Shaping a nanobody against the OB-fold domain of a RecD2 helicase

A tyrosine with an arginine beside it marks one side of this binding site, which continues across beta strands bearing phenylalanines, an isoleucine and acidic side chains. The target is the OB-fold domain-containing protein of an ATP-dependent RecD2 DNA helicase from Lactobacillaceae, and the binder is a nanobody. All structures and binding effects described here come from computation, not from experiments.

The target sequence: MTGVVKRVTFADGFFRILEVMVLTTDLPWSQPMITVTGPVGTVSEGQVYRFVGYLTTNRRYGAQMVARFSEAVAN

The starting nanobody: QVQLVESGGGLVQPRGSLRLSCAASGFTFPILAMSWYRQAPGKEREMVSTIVFIVDYTNYSDSVKGRFTISRDNAKNTVYLHMNSLKPEDTAVYYCNAVDRYTKPWGQGTQVTVSS

The two are predicted to dock like this:
């Protein structure tokens, strides 16, 4: 999934909780925004990243992407 | 409004133990993570431990790793810091912090004093 990081909601070491505006994805996701969680490292708000991971759903927290890797993408 | 109430601080002897509690209430959005920070006089506030609620993740600062344990009560929106093998260097005000999608509220802090 590739998207624009709109907010770094939480950071601890390499772990992040992000709000991402979706640009392109092969995930079964139709909404414009997605929560991304995982040890994706330092990311900058407003920049484009590719995230590798899977979708998960939780009744309390809703649907999110669990990512193990992020890669900066040139605009 | 999210409200965080710390408790369990006090005076303890070296090598002693304490359990801190942080009870969260009044939040509109689900809490995503909670953390303990501490601040000793004349020092900057530092992270002690973090627990994330939405996935299985916990972390500790190197200075407390192996001595402190963070846990949560899923039924109560409460986190605990179980502090063992306490040292004079652990003397500080301990603050609870929580994060939801939009806010990062703090508690007022609880004093932990480890006598020399």
């Amino acid at each position: 999934m590739t998207g624009v990081v709109k907010r770094v909601t939480f950071a601890d070491g390499f772990f992040r909780i992000l709000e991402v505006m979706v640009l392109t994805t092969d995930l079964p996701w139709s909404q414009p925004m997605i929560t991304v969680t995982g040890p994706v490292g330092t990311v900058s708000e407003g920049q484009v990243y590719r995230f590798v991971g899977y979708l998960t759903t939780n009744r309390r927290y809703g649907a999110q992407m669990v990512a193990r890797f992020s890669e900066a993408v040139a605009n | 409004q999210v409200q965080l109430v710390e408790s369990g601080g006090g005076l303890v002897q070296p090598r002693g133990s304490l359990r801190l509690s942080c009870a969260a209430s009044g939040f509109t959005f689900p809490i995503l993570a909670m953390s303990w920070y501490r601040q000793a006089p004349g020092k900057e506030r530092e992270m002690v431990s973090t627990i994330v609620f939405i996935v299985d993740y916990t972390n500790y600062s190197d200075s407390v790793k192996g001595r402190f344990t963070i846990s949560r009560d899923n039924a109560k929106n409460t986190v605990y810091l179980h502090m063992n093998s306490l040292k004079p260097e652990d003397t500080a005000v301990y603050y609870c912090n929580a994060v939801d999608r939009y806010t990062k509220p703090w508690g007022q802090g609880t004093q932990v004093t480890v006598s020399s």

Numbering runs sequentially along each chain, without an antibody scheme. At the start, the binder's CDR1 lies against the target's Tyr61, Ile17 and Phe10. CDR2 shares those residues and extends to Asp12, Phe15, Thr37 and Gln64, while CDR3 reaches Thr9, Phe10 and Glu19. Every swap is in the binder, and each variant is built on and compared with the incumbent, the best design so far.

What do Ala33Met, Val55Phe and Asn59Tyr do together? They bring a large predicted loss, and the starting design stays. Originally, Ala33 touches the target's Phe10, Val55 touches its Phe15, and Asn59 hydrogen-bonds to its Asp12. The variant has no reliable pose, so its contacts are unknown. All three side chains grow, making crowding a plausible cause.

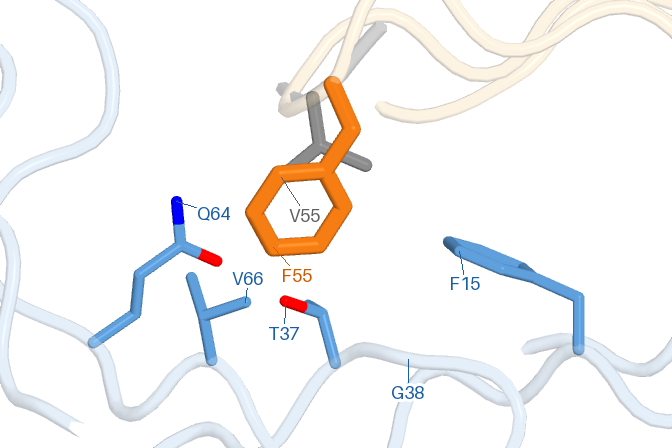
Val55Phe, with the variant laid onto the earlier pose near Phe15, Thr37 and Gln64, showing the old side chain in gray, the new one in orange and target residues in blue. Dashes in these pictures mark polar contacts in a single prediction; the text follows the consensus of the predictions, so the two can differ.

How does a variant with Ile54Leu and Tyr57Leu fare? It is expected to be a much weaker binder, and no dependable placement emerges. In the incumbent, Ile54 nestles among the target's Ile17, Thr37, Tyr61 and Gln64, with a backbone hydrogen bond to Gln64. Tyr57 lies against Phe15 and hydrogen-bonds to Asp12, including its backbone. Leucine branches differently from isoleucine and lacks tyrosine's ring and hydroxyl, so either swap could be responsible.

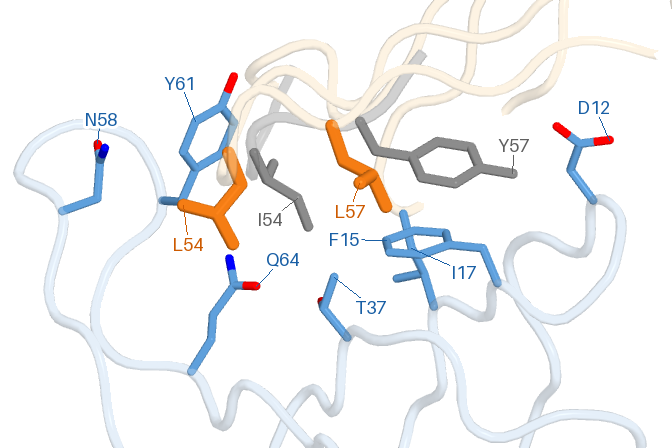
Ile54Leu and Tyr57Leu with the target's Asp12, Phe15, Ile17, Tyr61 and Gln64.

What about Ala33Gly, Ile54Thr and Asn59Leu? The variant scores far below the incumbent and cannot be positioned with confidence. Glycine removes the methyl group that touches the target's Phe10, threonine puts a hydroxyl into the largely nonpolar spot by Ile17, and leucine's side chain cannot hydrogen-bond to Asp12. Their separate costs are unknown.

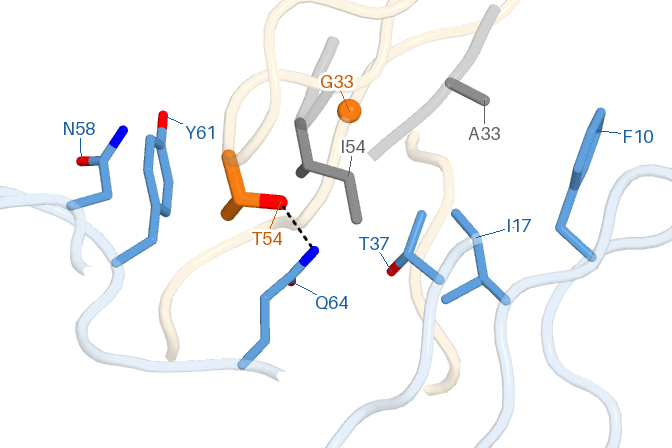
Ile54Thr and Ala33Gly near the target's Phe10, Ile17, Thr37 and Tyr61.

Where do Ile54Pro and Tyr57Thr lead? To a large predicted loss, again with no trustworthy pose. Proline restricts the backbone and lacks an amide hydrogen, which may disturb the loop where it meets the target's Gln64. Threonine has a hydroxyl, but is probably too short to span Phe15 and Asp12 as tyrosine does.

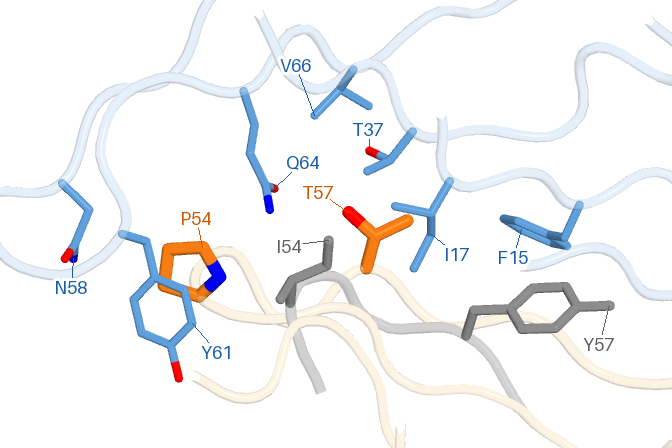
Ile54Pro and Tyr57Thr beside the target's Phe15, Ile17, Tyr61 and Gln64.

What comes of Phe29Arg, Ile31Pro and Val55Ala? This variant is expected to be a stronger binder and becomes the incumbent. Position 29 has no lasting target contact before or after, Pro31 retains the backbone hydrogen bond to the target's Tyr61, and Ala55 still touches Phe15. Ile54 loses touch with Thr37. These contacts do not explain the gain, though proline may steady CDR1 and alanine may fit more easily against Phe15.

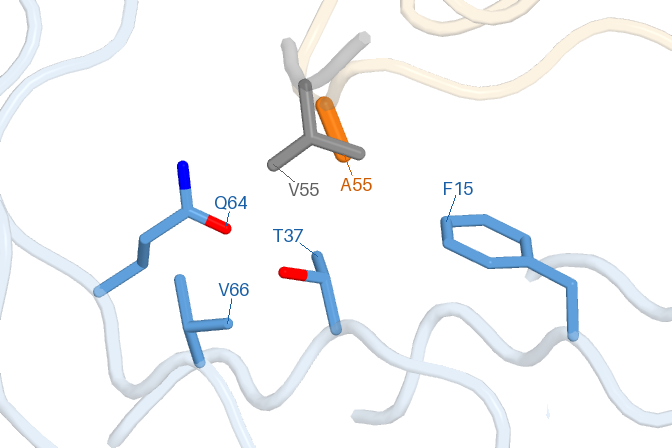
Val55Ala with the target's Phe15, Thr37, Gln64 and Val66.

How do Ala33Val and Thr50Ile compare? They give a predicted gain, and both are carried forward. Both positions still rest on the target's Phe10, and Ile50 also reaches Asp12, while the binder's Val52 and Val99 lose their packing against Phe10. Slightly larger nonpolar side chains plausibly cover that ring better, though the credit belongs to the pair.

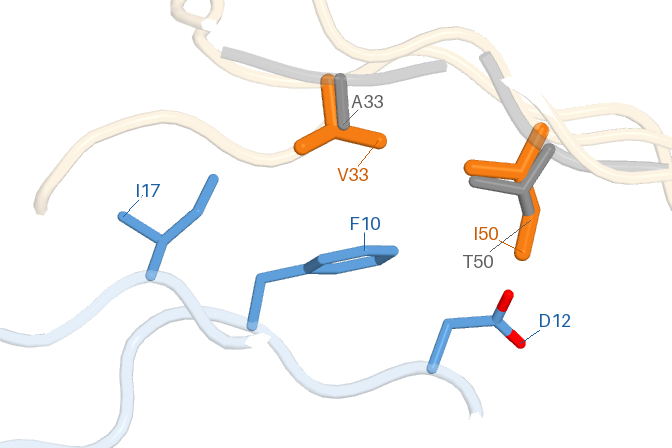
Thr50Ile and Ala33Val by the target's Phe10, Asp12 and Ile17.

What happens with Pro31Ile, Leu32Ile and Tyr102Gln? The variant scores about level with the incumbent, which stays. Position 31 keeps its backbone bond to the target's Tyr61, position 32 still meets Ile17 and Tyr61, and position 102 only grazes Arg7 either way. The binder's Lys104 gains a hydrogen bond to the backbone of Thr9, while Pro30 leaves Arg60. Proline at 31 therefore looks dispensable, at least in this combination.

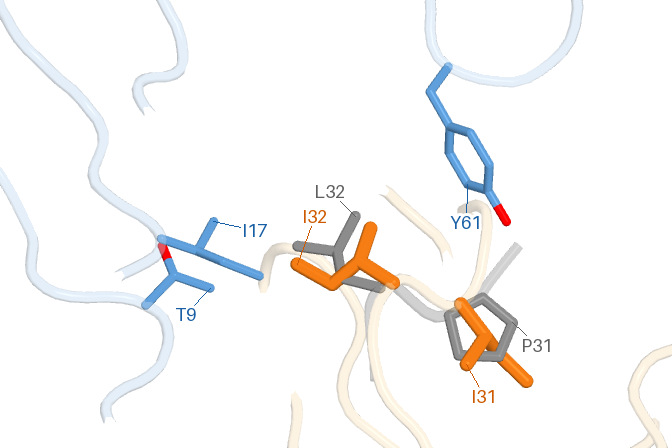
Leu32Ile and Pro31Ile near the target's Thr9, Ile17 and Tyr61.

And Ile50Thr with Tyr102Asp? Predicted binding is essentially unchanged, so neither is kept. Threonine holds on to the target's Phe10 but gives up Asp12, and Asp102 forms no salt bridge with Arg7, merely brushing it. This hints that Val33 supplied more of the earlier gain than Ile50, although the swap at 102 clouds the comparison.

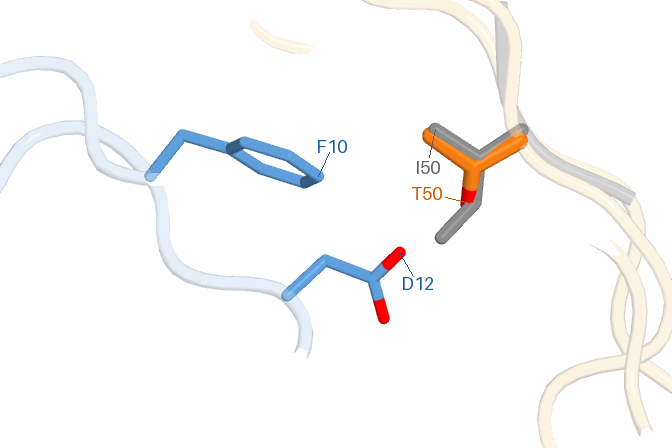
Ile50Thr next to the target's Phe10 and Asp12.

What is the effect of Val33Ile, Phe53Trp and Ile54Thr? A much weaker binder is expected, with no reliable pose to inspect. The first two swaps add bulk where the incumbent meets the target's Phe10 and Tyr61, and the third shrinks a side chain lying against Ile17, Tyr61 and Gln64. Every variant replacing Ile54 has now fared badly, though always with other swaps present.

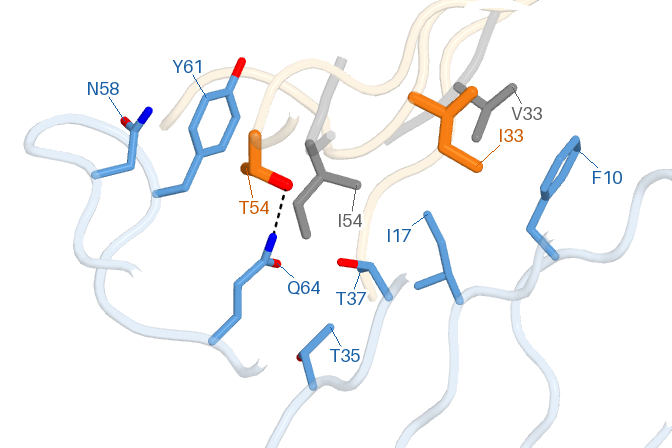
Ile54Thr and Val33Ile among the target's Phe10, Ile17, Tyr61 and Gln64.

How do Tyr57Ser and Tyr102Leu turn out? The variant scores far below the incumbent, and its placement is uncertain. Position 102 hardly meets the target and has accepted glutamine and aspartate, so suspicion falls on position 57. Serine probably cannot reach the target's Asp12 as tyrosine does, and it has no ring to lay against Phe15.

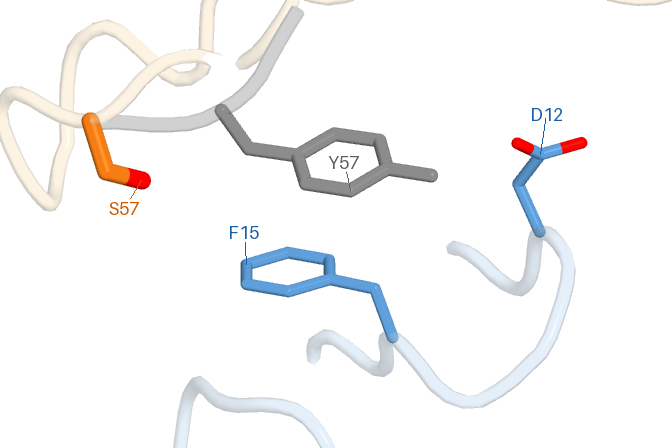
Tyr57Ser with the target's Asp12 and Phe15.

What follows from Pro30Gln and Ala55Gln? A large predicted loss, and Pro30 and Ala55 stay. Proline touches the target's Arg60 and Tyr61, whereas Gln30 leaves Arg60 and adds a hydrogen bond to Tyr61. Gln55 keeps Phe15 and gains packing and a hydrogen bond with Thr37. The added contacts do not account for the result. Perhaps fixing flexible, polar side chains in place and stripping away their water costs more than the bonds repay.

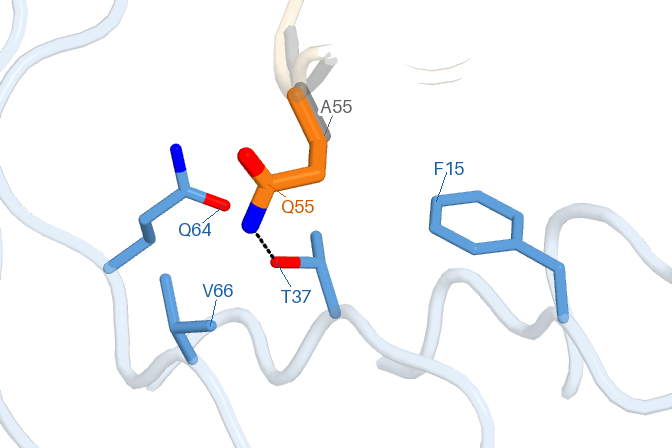
Ala55Gln near the target's Phe15, Thr37 and Gln64.

How does the combination of Phe53Asp, Asn59Ser and Val99Arg do? It is expected to be a far weaker binder. Asp53 still touches the target's Tyr61 and adds a hydrogen bond to it and a salt bridge with Arg60. Ser59 preserves the bond to Asp12. Arg99 bonds to the backbone of Thr9 and lies against Phe10, both only grazed by valine, and the binder's Pro30 gains a backbone bond to Tyr61. Again the contacts leave the loss unexplained, though charges may be poor substitutes for nonpolar groups beside these aromatic rings.

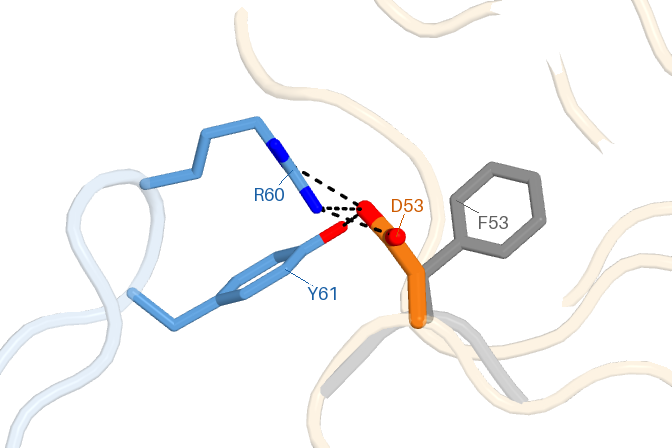
Phe53Asp with the target's Arg60 and Tyr61.

What do Tyr57Met and Arg101Trp change? The predicted loss is large. Methionine still touches the target's Phe15 but loses all contact with Asp12. Tryptophan keeps the backbone hydrogen bond to Arg7 but forfeits the salt bridge with Glu19, and the binder's Leu32 slips off Ile17. Both acidic target residues lose a partner, a likely reason for the drop.

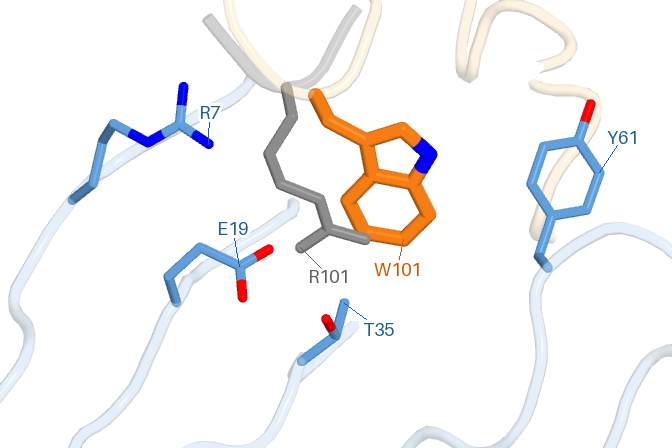
Arg101Trp beside the target's Arg7, Glu19 and Thr35.

What about Val99Pro, Asp100Trp and Tyr102Glu in CDR3? This variant scores far below the incumbent and yields no convincing pose. The original residues only skim the target, at Thr9, Phe10 and Arg7, so lost contacts explain little. Proline and a bulky tryptophan might instead reshape the loop that presents the binder's Arg101.

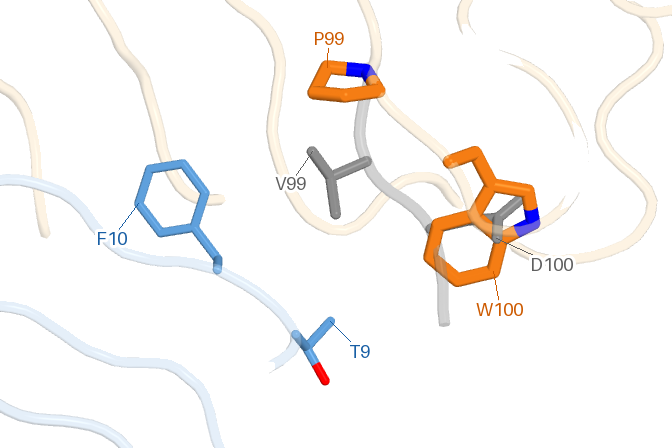
Val99Pro and Asp100Trp near the target's Thr9 and Phe10.

Where do Phe53Asp, Asn59Thr and Arg101Ser leave the design? It is expected to be a much weaker binder, and cannot be placed reliably. Aspartate removes the ring facing the target's Tyr61, threonine alters a hydrogen-bonding partner of Asp12, and serine cannot form the salt bridge with Glu19. Any of them could contribute.

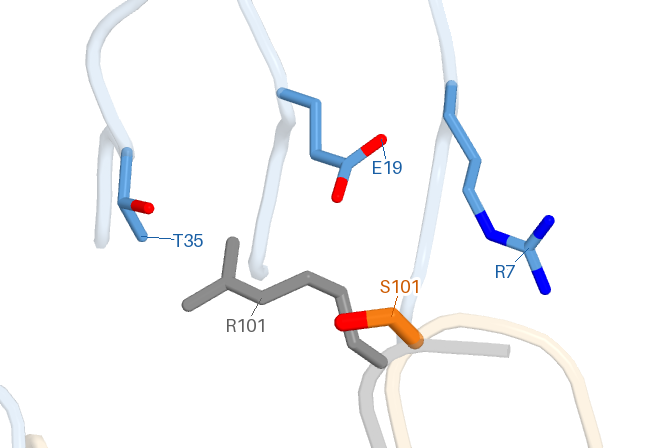
Arg101Ser with the target's Arg7, Glu19 and Thr35.

How do Phe53Tyr and Lys104His fare? There is no clear predicted change, and the incumbent stays. Tyr53 keeps the target's Tyr61 and extends to Asn58 and Arg60, while His104 loses lysine's faint touch on Thr9. In the binder, the backbone bond to Tyr61 shifts from Pro31 to Pro30. Arg29 picks up the target's Arg60, Val99 picks up Phe10, and Leu32 leaves Ile17. These gains and losses may offset each other.

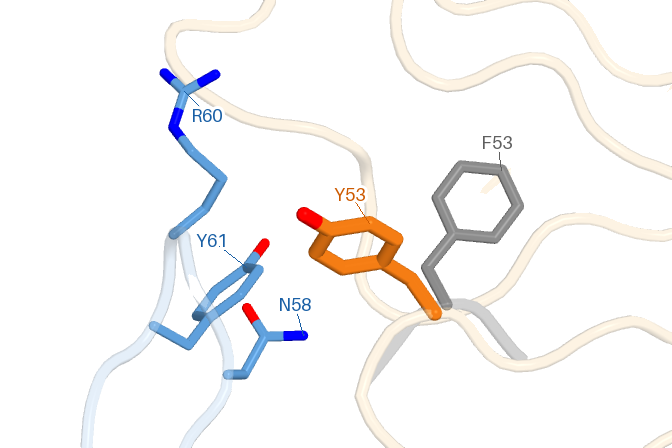
Phe53Tyr against the target's Asn58, Arg60 and Tyr61.

What results from Met34Arg, Phe53Tyr and Asp100Thr? The variant scores above the incumbent and replaces it. Tyr53 again adds the target's Asn58 and Arg60, the backbone bond to Tyr61 again moves to Pro30, and Leu32 leaves Ile17. Position 34 makes no lasting target contact, and position 100 only skims Thr9, before and after. Since Tyr53 brought no gain alongside His104, the other swaps may help indirectly, through loop shape or charge, but the contacts cannot settle this.

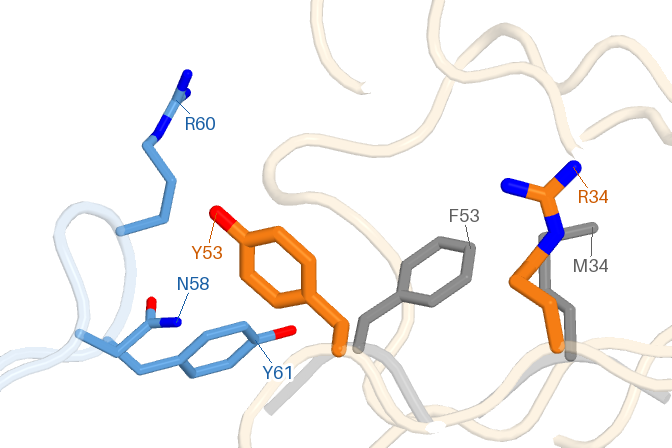
Phe53Tyr and Met34Arg, with the target's Asn58, Arg60 and Tyr61.

What do Thr58Ile and Thr103Ile bring? A predicted loss, so both threonines remain. Neither position holds a steady target contact in either form, yet the interface shifts. The binder's Tyr53 leaves the target's Arg60, and Arg29 leaves Tyr61. The backbone bond to Tyr61 returns to Pro31, while Pro30 gains packing on that tyrosine and Leu32 regains Ile17. Any effect is presumably indirect.

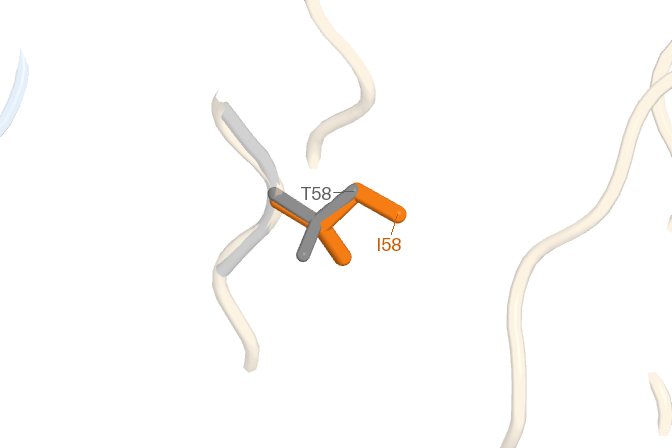
Thr58Ile, with no target residue close enough to be drawn.

The best design overall carries Phe29Arg, Ile31Pro, Ala33Val, Met34Arg, Thr50Ile, Phe53Tyr, Val55Ala and Asp100Thr. It is expected to be a far stronger binder than the start, although its modelled interface is only moderately certain.

Its sequence: QVQLVESGGGLVQPRGSLRLSCAASGFTRPPLVRSWYRQAPGKEREMVSIIVYIADYTNYSDSVKGRFTISRDNAKNTVYLHMNSLKPEDTAVYYCNAVTRYTKPWGQGTQVTVSS

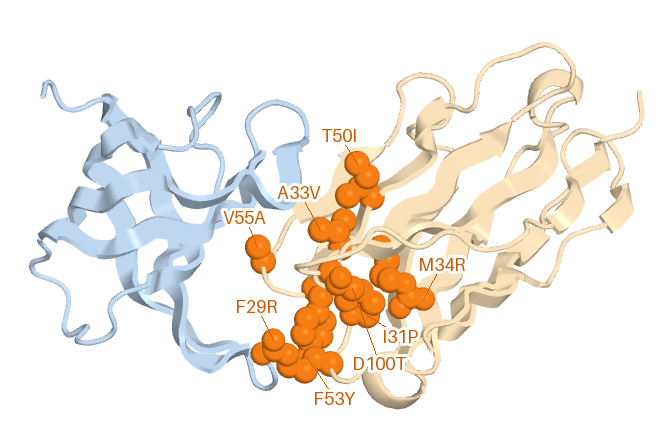
The whole final complex, with the target in pale blue, the binder in pale orange and side chains that differ from the start as orange spheres.

So what does this target want from a binder? The predictions favor close-fitting cover for its aromatic residues. The target's Tyr61 is surrounded by the binder's Arg29, Pro30, Leu32, Tyr53 and Ile54, with phenylalanine also serving at 53. Its Phe10 suits compact side chains: valine at 33 and 99, and isoleucine or threonine at 50. Its Phe15 suits Val52, a small residue at 55 and the ring of Tyr57.

The predictions also favor keeping Ile54, which meets the target's Ile17 and Thr37 and bonds through its backbone to Gln64, and keeping partners for the acids: Tyr57 and Asn59 for Asp12, and Arg101 for Glu19. Arg101 also bonds to Arg7 and Thr35. Every variant replacing one of these four binder residues shows a large predicted loss, though none changes it alone. Positions 31 and 102 appear more forgiving. The predictions argue against side chains larger than valine at 33 or 55, aspartate at 53, and giving up nonpolar fit merely to add hydrogen bonds or salt bridges.